Target, an EthD domain-containing protein from Herpotrichiellaceae: MSAGRQPYIRISIFIKRKPGTSSEEFHTHWSGVHADVVRSLPGYLHLCKRYTQFHALPEYQDQEKVMGLPVLPFDGIVEIWIESVDKYVRHVSQEDIVKALAADEQQFMTREDAFIMVGYETLEIGEPVPGFA

Starting antibody Fv: VH: QVQLQESGAEVMKPGASVKISCKATGYKLTRSALEWVKQRPGHGLEWIGEILPIIGQTYYNEKFKGKATFTADTSSNTAYMQLSSLTSEDSAVYYCARDYEGESYWGQGTTLTVSS VL: DIELTQSPATLSVTPGDSVSLSCRASQSVDDFLHWYQQKSHESPRLLIKYANERASGIPSRFSGSGSGTDFTLSINSVETEDFGMYFCQQLGIFPFTFGGGTKLEIK

In silico complex, binder last:
């Protein structure tokens, strides 16, 4: 039986590493320095209920297909769970937040190549995320 | 346990500069923004600005641009605020503070007295 | 800059009374509003974060409500240690301004 629609809206942002950086440089910076930049953003932890980074494995990312399907041309996906798109956008569009993110993002990724998907989850198999009830 | 310890009280002459320190223990300074706040009797609390120590980026209340300068030394886990061209209006208690993961911590305050 | 107007400026009460303190923002700050208590010669102490969440270790007699422009701090059954200054601070729009404060004093 389905547990139904899960709490929060999920934003998925698909990112590519900056040309000229190695895969190791991208993944290390992203989960290290960039994660600390995100944690440092004023008010961000109030808005963001869950933040995860999906790190594409280089050995699969370099293939044309996996399991008969074309490989997406991205090095990672950041997943962000929020209550309101409008509230989130209003806050993170403030000049200081935009500048802090841009200053770090230009070190390891190409923002103009990023893609976004906004949606919700339904839980069909398994357990809810702890604390999301 | 997280603690912010500020440097001691200062007595300064008009026109001088002063540097107030804020040493963090119990967490890495790079894990959160650090804020500076001014308090004078009759003027309440004034937000001076903040620094993001991980990247050294600073943001100032327009009122304090040219007055306050923030720096951080991540190796000593210490943040600094320099106040320049001191006047009697700079006499106040100065706090460093941080919000991190739903917790708020404040330094004990540094009393600055500017007198001729 | 967002102006925060706190009222009343002074509130004189007897221990055991219940009180409400007001903070009004000049434009919406969503729920990005903190309440602080400050006793003489002490640093501010966070009471309520994000309009309605009690900070760690804060007694349940303190509660917060509101969003947008109008915010309230409520203290049920004031205790003698509650006397002092109360400030709101908005964190929704830079610069992160404070209200002028409400003094809670013994009648």
């Amino acid at each position: 039986m389905s547990a139904g629609r899960q709490p929060y809206i999920r934003i998925s942002i698909f990112i590519k590493r900056k040309p000229g950086t190695s895969s190791e440089e991208f993944h290390t910076h992203w989960s290290g320095v960039h994660a600390d930049v995100v944690r440092s953003l004023p008010g961000y932890l109030h808005l963001c209920k869950r933040y995860t980074q999906f790190h594409a494995l280089p050995e699969y990312q370099d293939q044309e297909k996996v399991m008969g399907l074309p490989v997406l041309p991205f090095d990672g996906i950041v997943e962000i769970w929020i209550e309101s798109v409008d509230k989130y956008v209003r806050h993170v569009s403030q000049e200081d937040i935009v500048k802090a993110l841009a200053a770090d993002e230009q070190q390891f990724m190409t923002r103009e190549d990023a893609f976004i998907m906004v949606g919700y989850e339904t839980l069909e198999i398994g357990e809810p995320v702890p604390g999301f009830a | 346990q997280v603690q912010l310890q500020e440097s001691g009280a200062e007595v300064m002459k008009p026109g001088a500069s002063v540097k107030i320190s804020c040493k963090a223990t119990g967490y890495k300074l790079t894990r959160s923004a650090l804020e500076w706040v001014k308090q004078r009797p009759g003027h309440g609390l004034e937000w001076i600005g903040e620094i993001l120590p991980i990247i050294g980026q600073t943001y100032y209340n327009e009122k304090f641009k040219g007055k306050a300068t923030f720096t951080a030394d991540t190796s000593s886990n210490t943040a600094y605020m320099q106040l320049s061209s001191l006047t009697s209006e700079d006499s106040a208690v100065y706090y460093c503070a941080r919000d991190y993961e739903g917790e708020s911590y404040w330094g004990q305050g540094t009393t600055l007295t500017v007198s001729s | 800059d967002i102006e925060l107007t706190q009222s009343p400026a002074t509130l004189s009460v007897t221990p055991g009374d219940s009180v409400s303190l007001s903070c009004r923002a000049s434009q919406s700050v969503d729920d990005f509003l903190h309440w602080y208590q400050q006793k003489s010669h002490e640093s501010p102490r966070l009471l309520i974060k994000y309009a309605n969440e009690r900070a760690s270790g804060i007694p349940s007699r303190f509660s917060g409500s509101g969003s947008g422009t109008d915010f309230t701090l409520s203290i049920n059954s004031v205790e003698t240690e509650d006397f002092g200054m109360y400030f709101c601070q908005q964190l929704g729009i830079f610069p992160f301004t404070f209200g002028g404060g409400t003094k809670l004093e013994i009648k």

The site is mostly helical. The heavy chain meets target V33, D36, V37, R39, L45, D96 and A100, while the light chain covers P42, G43, H46, L47, K87, R90, H91, Q94 and D96. Numbering is sequential along each chain, and residues not marked heavy or light belong to the target. All structures and binding effects here are computed and await experimental testing.

Problem: What do heavy S32A, heavy I55L and light F96I do to the starting complex?

Solution: They are predicted to stabilize it, and are carried forward. Heavy L55 adds V37 to its A100 contact and heavy A33 gains P42, while light I96 loses P42 and heavy A32 still only grazes S40. The added nonpolar packing may outweigh the loss.

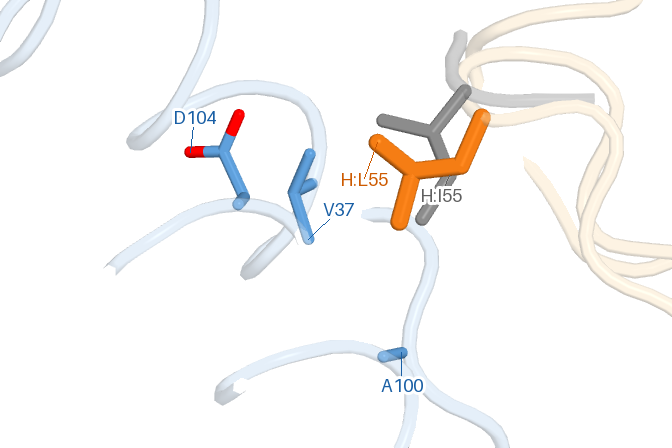
Heavy I55L near V37, A100 and D104, with the old side chain gray, the new orange and the target blue. These views use one predicted model apiece and draw its polar contacts as dashes; some don't hold up in repeat predictions, and the text doesn't count them.

Problem: What follows from adding heavy I54V, heavy L55I, heavy Q57Y and light I96F?

Solution: Further stabilization is predicted, making this the best design so far. In CDR-H2, heavy V54 adds V33 to D36 and V37, and heavy I55 trades A100 for D104. Heavy Y57 gives up glutamine's backbone hydrogen bond but lies against K99, A100 and A103. Light F96 recovers P42. Broader packing may explain the gain, though no mutation is isolated.

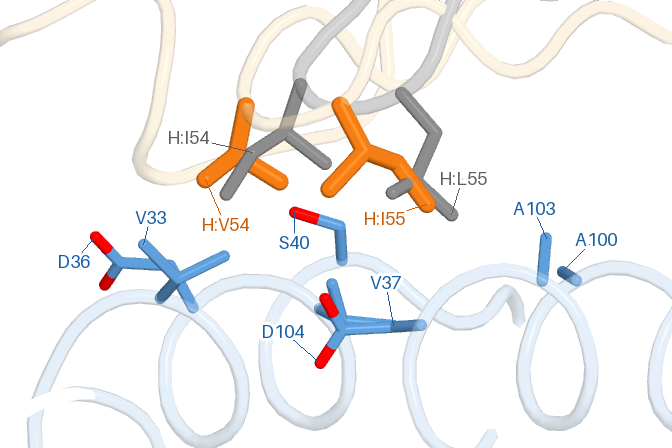
Heavy I54V and L55I near V33, D36, V37, A100 and D104.

Problem: How does light I93K, in CDR-L3, fare?

Solution: Predicted stability is essentially unchanged, and the mutation is not kept. Both side chains merely brush Q94, although neighboring light F94 loses its backbone hydrogen bond there.

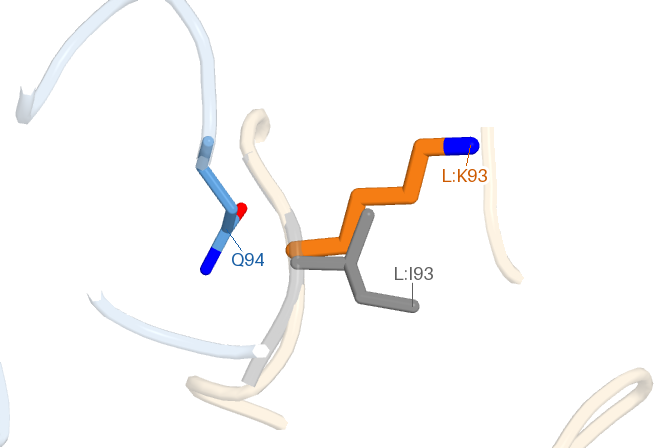
Light I93K beside Q94.

Problem: What about heavy T30N, heavy I55M, light D30V and light F32I?

Solution: They are predicted to destabilize the complex greatly. No reliable pose emerges, so the new contacts are unknown. Valine cannot replace light D30's salt bridge to R90, and isoleucine may poorly fill light F32's space among G43, H46, L47 and H91.

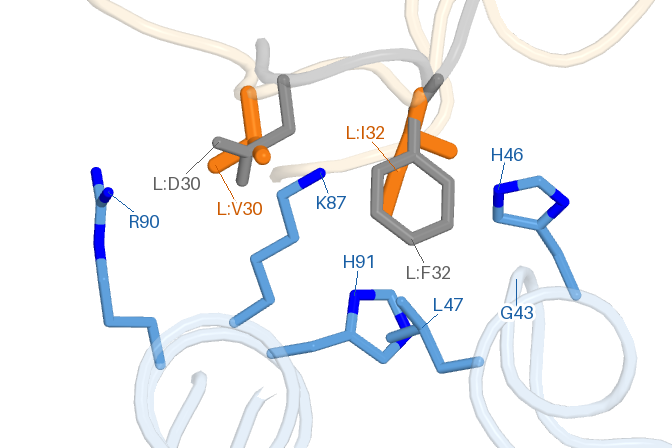
Light F32I and D30V near H46, L47, K87, R90 and H91.

Problem: How does the complex respond to heavy L52V, light D30N and light F96V?

Solution: It is predicted to become less stable. Heavy V52 adds V37 to its S40 contact, but neutral light N30 loses the R90 salt bridge and K87 packing, and the shorter light V96 misses P42. Either loss could contribute.

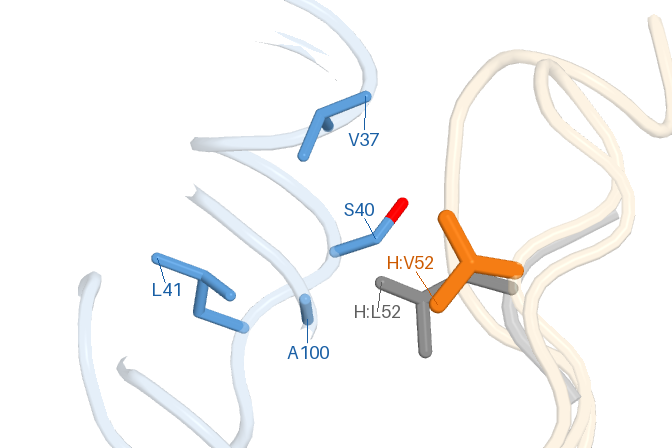
Heavy L52V near V37, S40, L41 and A100.

Problem: What happens with heavy R31W, light Y50Q, light I93Q and light F94Y?

Solution: Strong destabilization is predicted. Heavy W31 loses arginine's D36 salt bridge and R39 packing. Light Y94 retains D96 and I97 but loses P42 and the backbone bond to Q94. Light Q50 still meets H46, and light Q93 stays peripheral. The missing charge pair is a plausible cause.

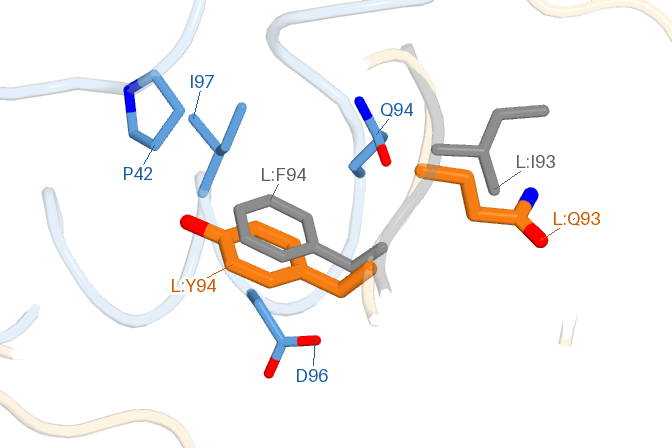
Light F94Y and I93Q near P42, Q94, D96 and I97.

Problem: What is the effect of heavy R31L, heavy Y57L, heavy Y59E and light F32L?

Solution: The mutant is predicted to destabilize the complex substantially. Heavy E59 gains a salt bridge to K99, but heavy L31 loses the one to D36. The leucines replacing rings also cover less: heavy L57 drops A103, and light L32 drops G43 and L47.

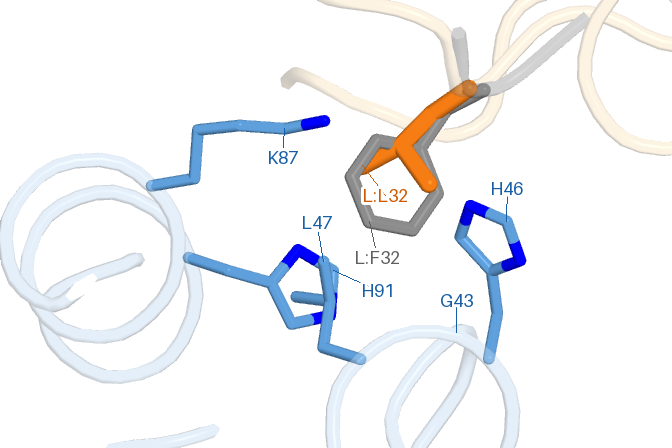
Light F32L near G43, H46, L47 and H91.

Problem: How does heavy T30S, in CDR-H1, compare?

Solution: Predicted stability stays about level, so threonine remains. Both residues only skim D36 and S40, suggesting that the methyl group contributes little.

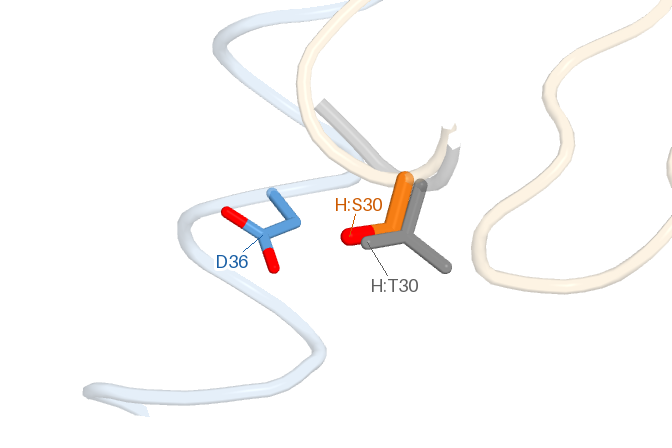
Heavy T30S beside D36.

Problem: What comes of heavy Y57E, heavy S104D, light I93K and light F94Y?

Solution: The prediction is a less stable complex. Heavy E57 keeps A103 but loses K99 and A100, and heavy D104 has no lasting contact. Light Y94 preserves phenylalanine's contacts this time, and light I93K was neutral alone, so suspicion falls mainly on the lost heavy Y57 ring.

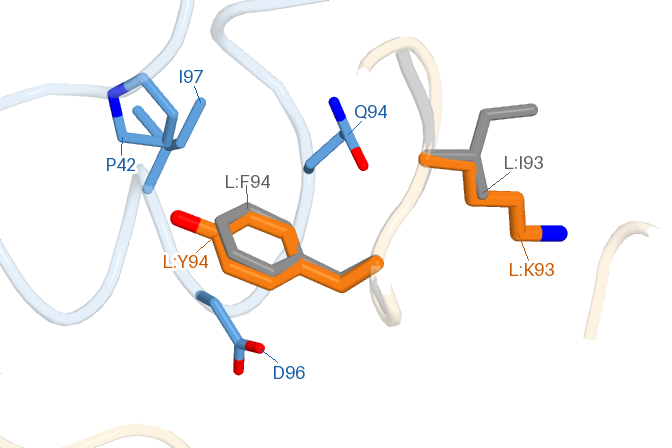
Light F94Y and I93K near P42, Q94, D96 and I97.

Problem: What do heavy Y57R, heavy Y100S and light G92T do?

Solution: They are predicted to destabilize the complex sharply. Heavy R57 loses A103, and the small heavy S100, in CDR-H3, no longer rests against R39. Light T92 keeps its backbone bond to Q94, while light F94 loses its own. Removing two aromatic surfaces may be the main cost.

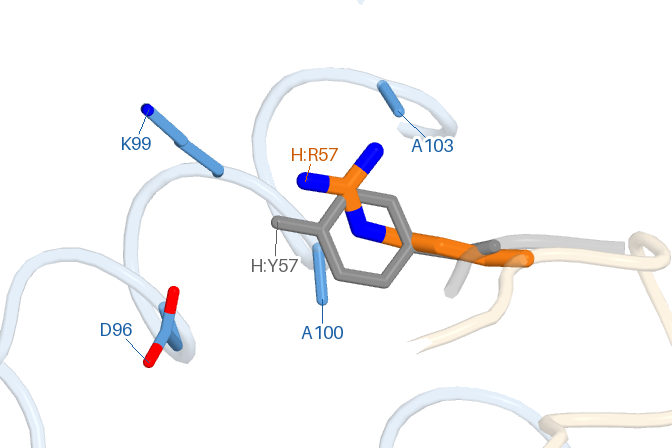
Heavy Y57R near D96, K99, A100 and A103.

Problem: How do heavy Y100F, light D31I and light Y50G fare together?

Solution: A large loss of stability is predicted, with no dependable pose to inspect. Isoleucine cannot supply light D31's hydrogen bond to H46 or salt bridge to K87, and glycine removes light Y50's side chain from H46. Heavy F100 lacks only a hydroxyl, but its share is unknown.

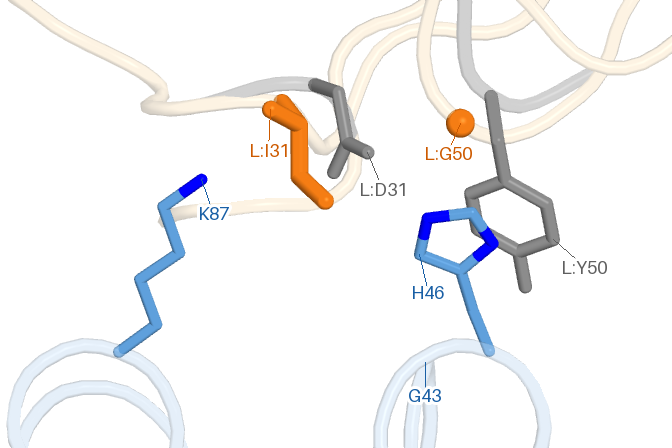
Light D31I and Y50G near G43, H46 and K87.

Problem: What does light G92N do alone?

Solution: It leaves predicted stability much the same and is set aside. Asparagine adds a hydrogen bond to H91 and keeps the backbone bond to Q94. However, light D30 loses K87, and light F94 loses I97 and its Q94 bond, so the changes may cancel.

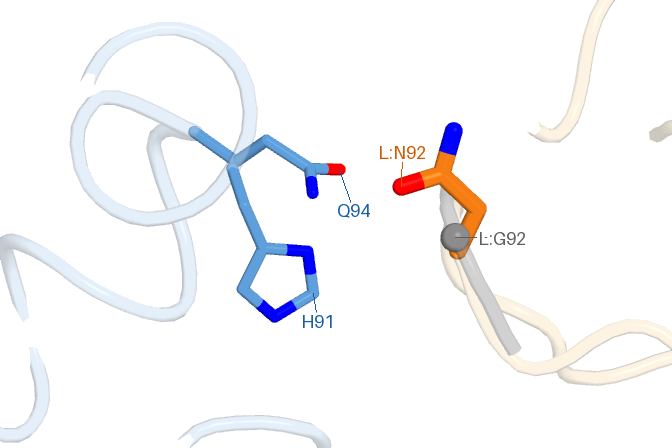
Light G92N near H91 and Q94.

Problem: What results from heavy T30Y, heavy L52M, heavy Y59R and light F32W?

Solution: Destabilization is predicted. Heavy M52 adds L41 and A100, heavy R59 forms a salt bridge with D96, light W32 keeps phenylalanine's partners, and heavy Y30 stays marginal. Yet light D30 loses K87, and light F94 loses P42 and its Q94 bond. The bulkier residues may shift the light chain's fit.

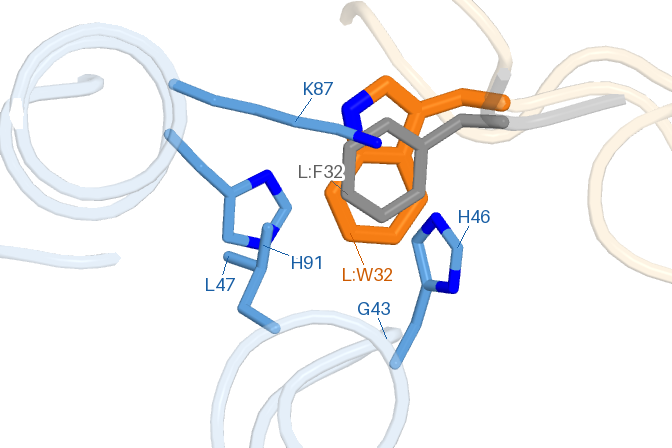
Light F32W near G43, H46, L47 and H91.

Problem: How does heavy Y59I, in CDR-H2, compare?

Solution: It is predicted to stabilize the complex and becomes the best design so far. Isoleucine packs against D96 as tyrosine did, while light F94 gains packing against Q94. The smaller side chain may let the neighboring loop settle, though the contacts explain little.

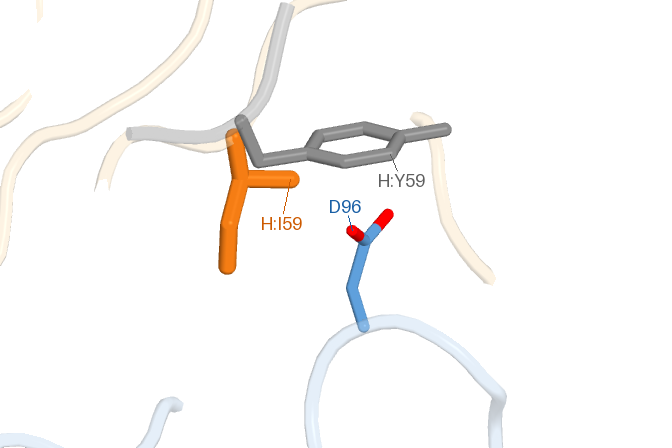
Heavy Y59I beside D96.

Problem: What about heavy R31V, heavy L52R, heavy Y100K and light L91F?

Solution: This mutant is predicted to destabilize the complex severely. Heavy R52 hydrogen-bonds to S40 and light F91 reaches G43, but heavy V31 loses the D36 salt bridge, heavy K100 loses packing on R39 and L45, and light F32 loses H46. The new contacts apparently cannot compensate.

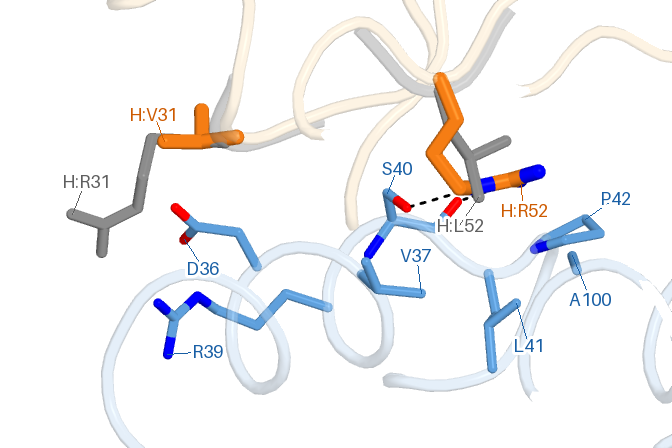
Heavy L52R and R31V near D36, R39, S40 and L41.

Problem: What follows from heavy T30V, heavy A32T, heavy Y57W and light D31T?

Solution: Stability is predicted to fall. Heavy V30 and heavy T32 remain marginal. Heavy W57 reaches A103 but lacks the hydrogen bond that tyrosine now makes to D96. Light T31 still hydrogen-bonds to H46 but loses packing there and the K87 salt bridge. These polar losses are likely contributors.

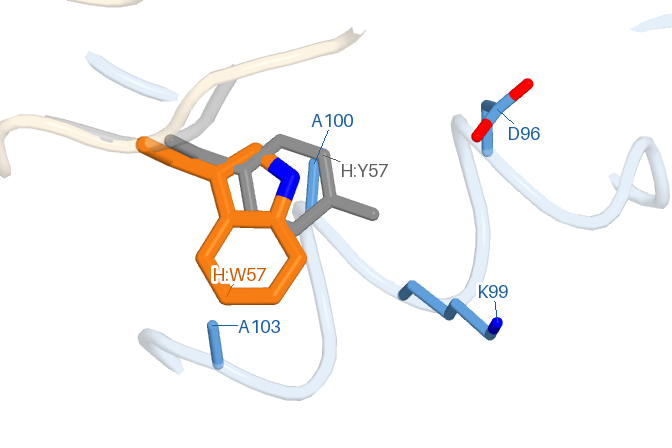
Heavy Y57W near D96, K99, A100 and A103.

The best design overall carries heavy S32A, I54V, Q57Y and Y59I, with the starting light chain. It has a confidently modelled interface and is predicted to form a far more stable complex than the start.

Final design: VH: QVQLQESGAEVMKPGASVKISCKATGYKLTRAALEWVKQRPGHGLEWIGEILPVIGYTIYNEKFKGKATFTADTSSNTAYMQLSSLTSEDSAVYYCARDYEGESYWGQGTTLTVSS VL: DIELTQSPATLSVTPGDSVSLSCRASQSVDDFLHWYQQKSHESPRLLIKYANERASGIPSRFSGSGSGTDFTLSINSVETEDFGMYFCQQLGIFPFTFGGGTKLEIK

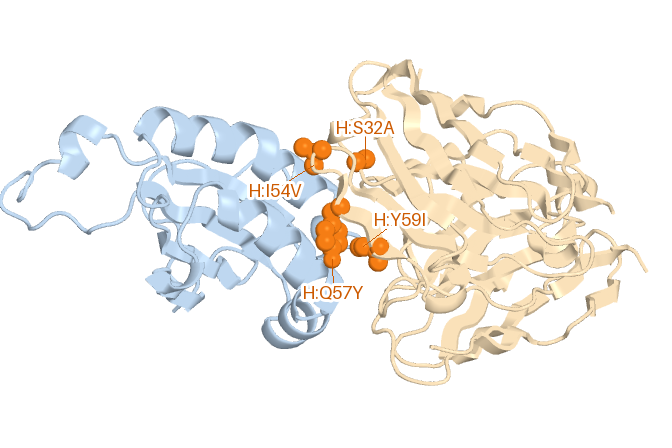
The final complex, with the target pale blue, the binder pale orange and the changed side chains as orange spheres.

For this target, the predictions favor charged anchors: arginine at heavy 31 for D36, and aspartates at light 30 and 31 for R90 and K87. They favor aromatic rings at light 32 among G43, H46, L47 and H91, at light 50 on H46, and at heavy 100 on R39 and L45. Phenylalanines at light 94 and 96 cover P42, with the former also meeting Q94, D96 and I97. In CDR-H2, the preferred pattern is valine and isoleucine at heavy 54 and 55 against V37, tyrosine at heavy 57 along K99 and A100, and isoleucine at heavy 59 on D96.

Heavy 30 and light 93 appear tolerant of the substitutions tested alone. The predictions argue against neutralizing the anchors, shrinking the rings at light 32, heavy 57 or heavy 100, or adding polar contacts at the expense of existing packing. Most of this evidence comes from combined mutations, and only heavy Y59I shows a predicted gain on its own.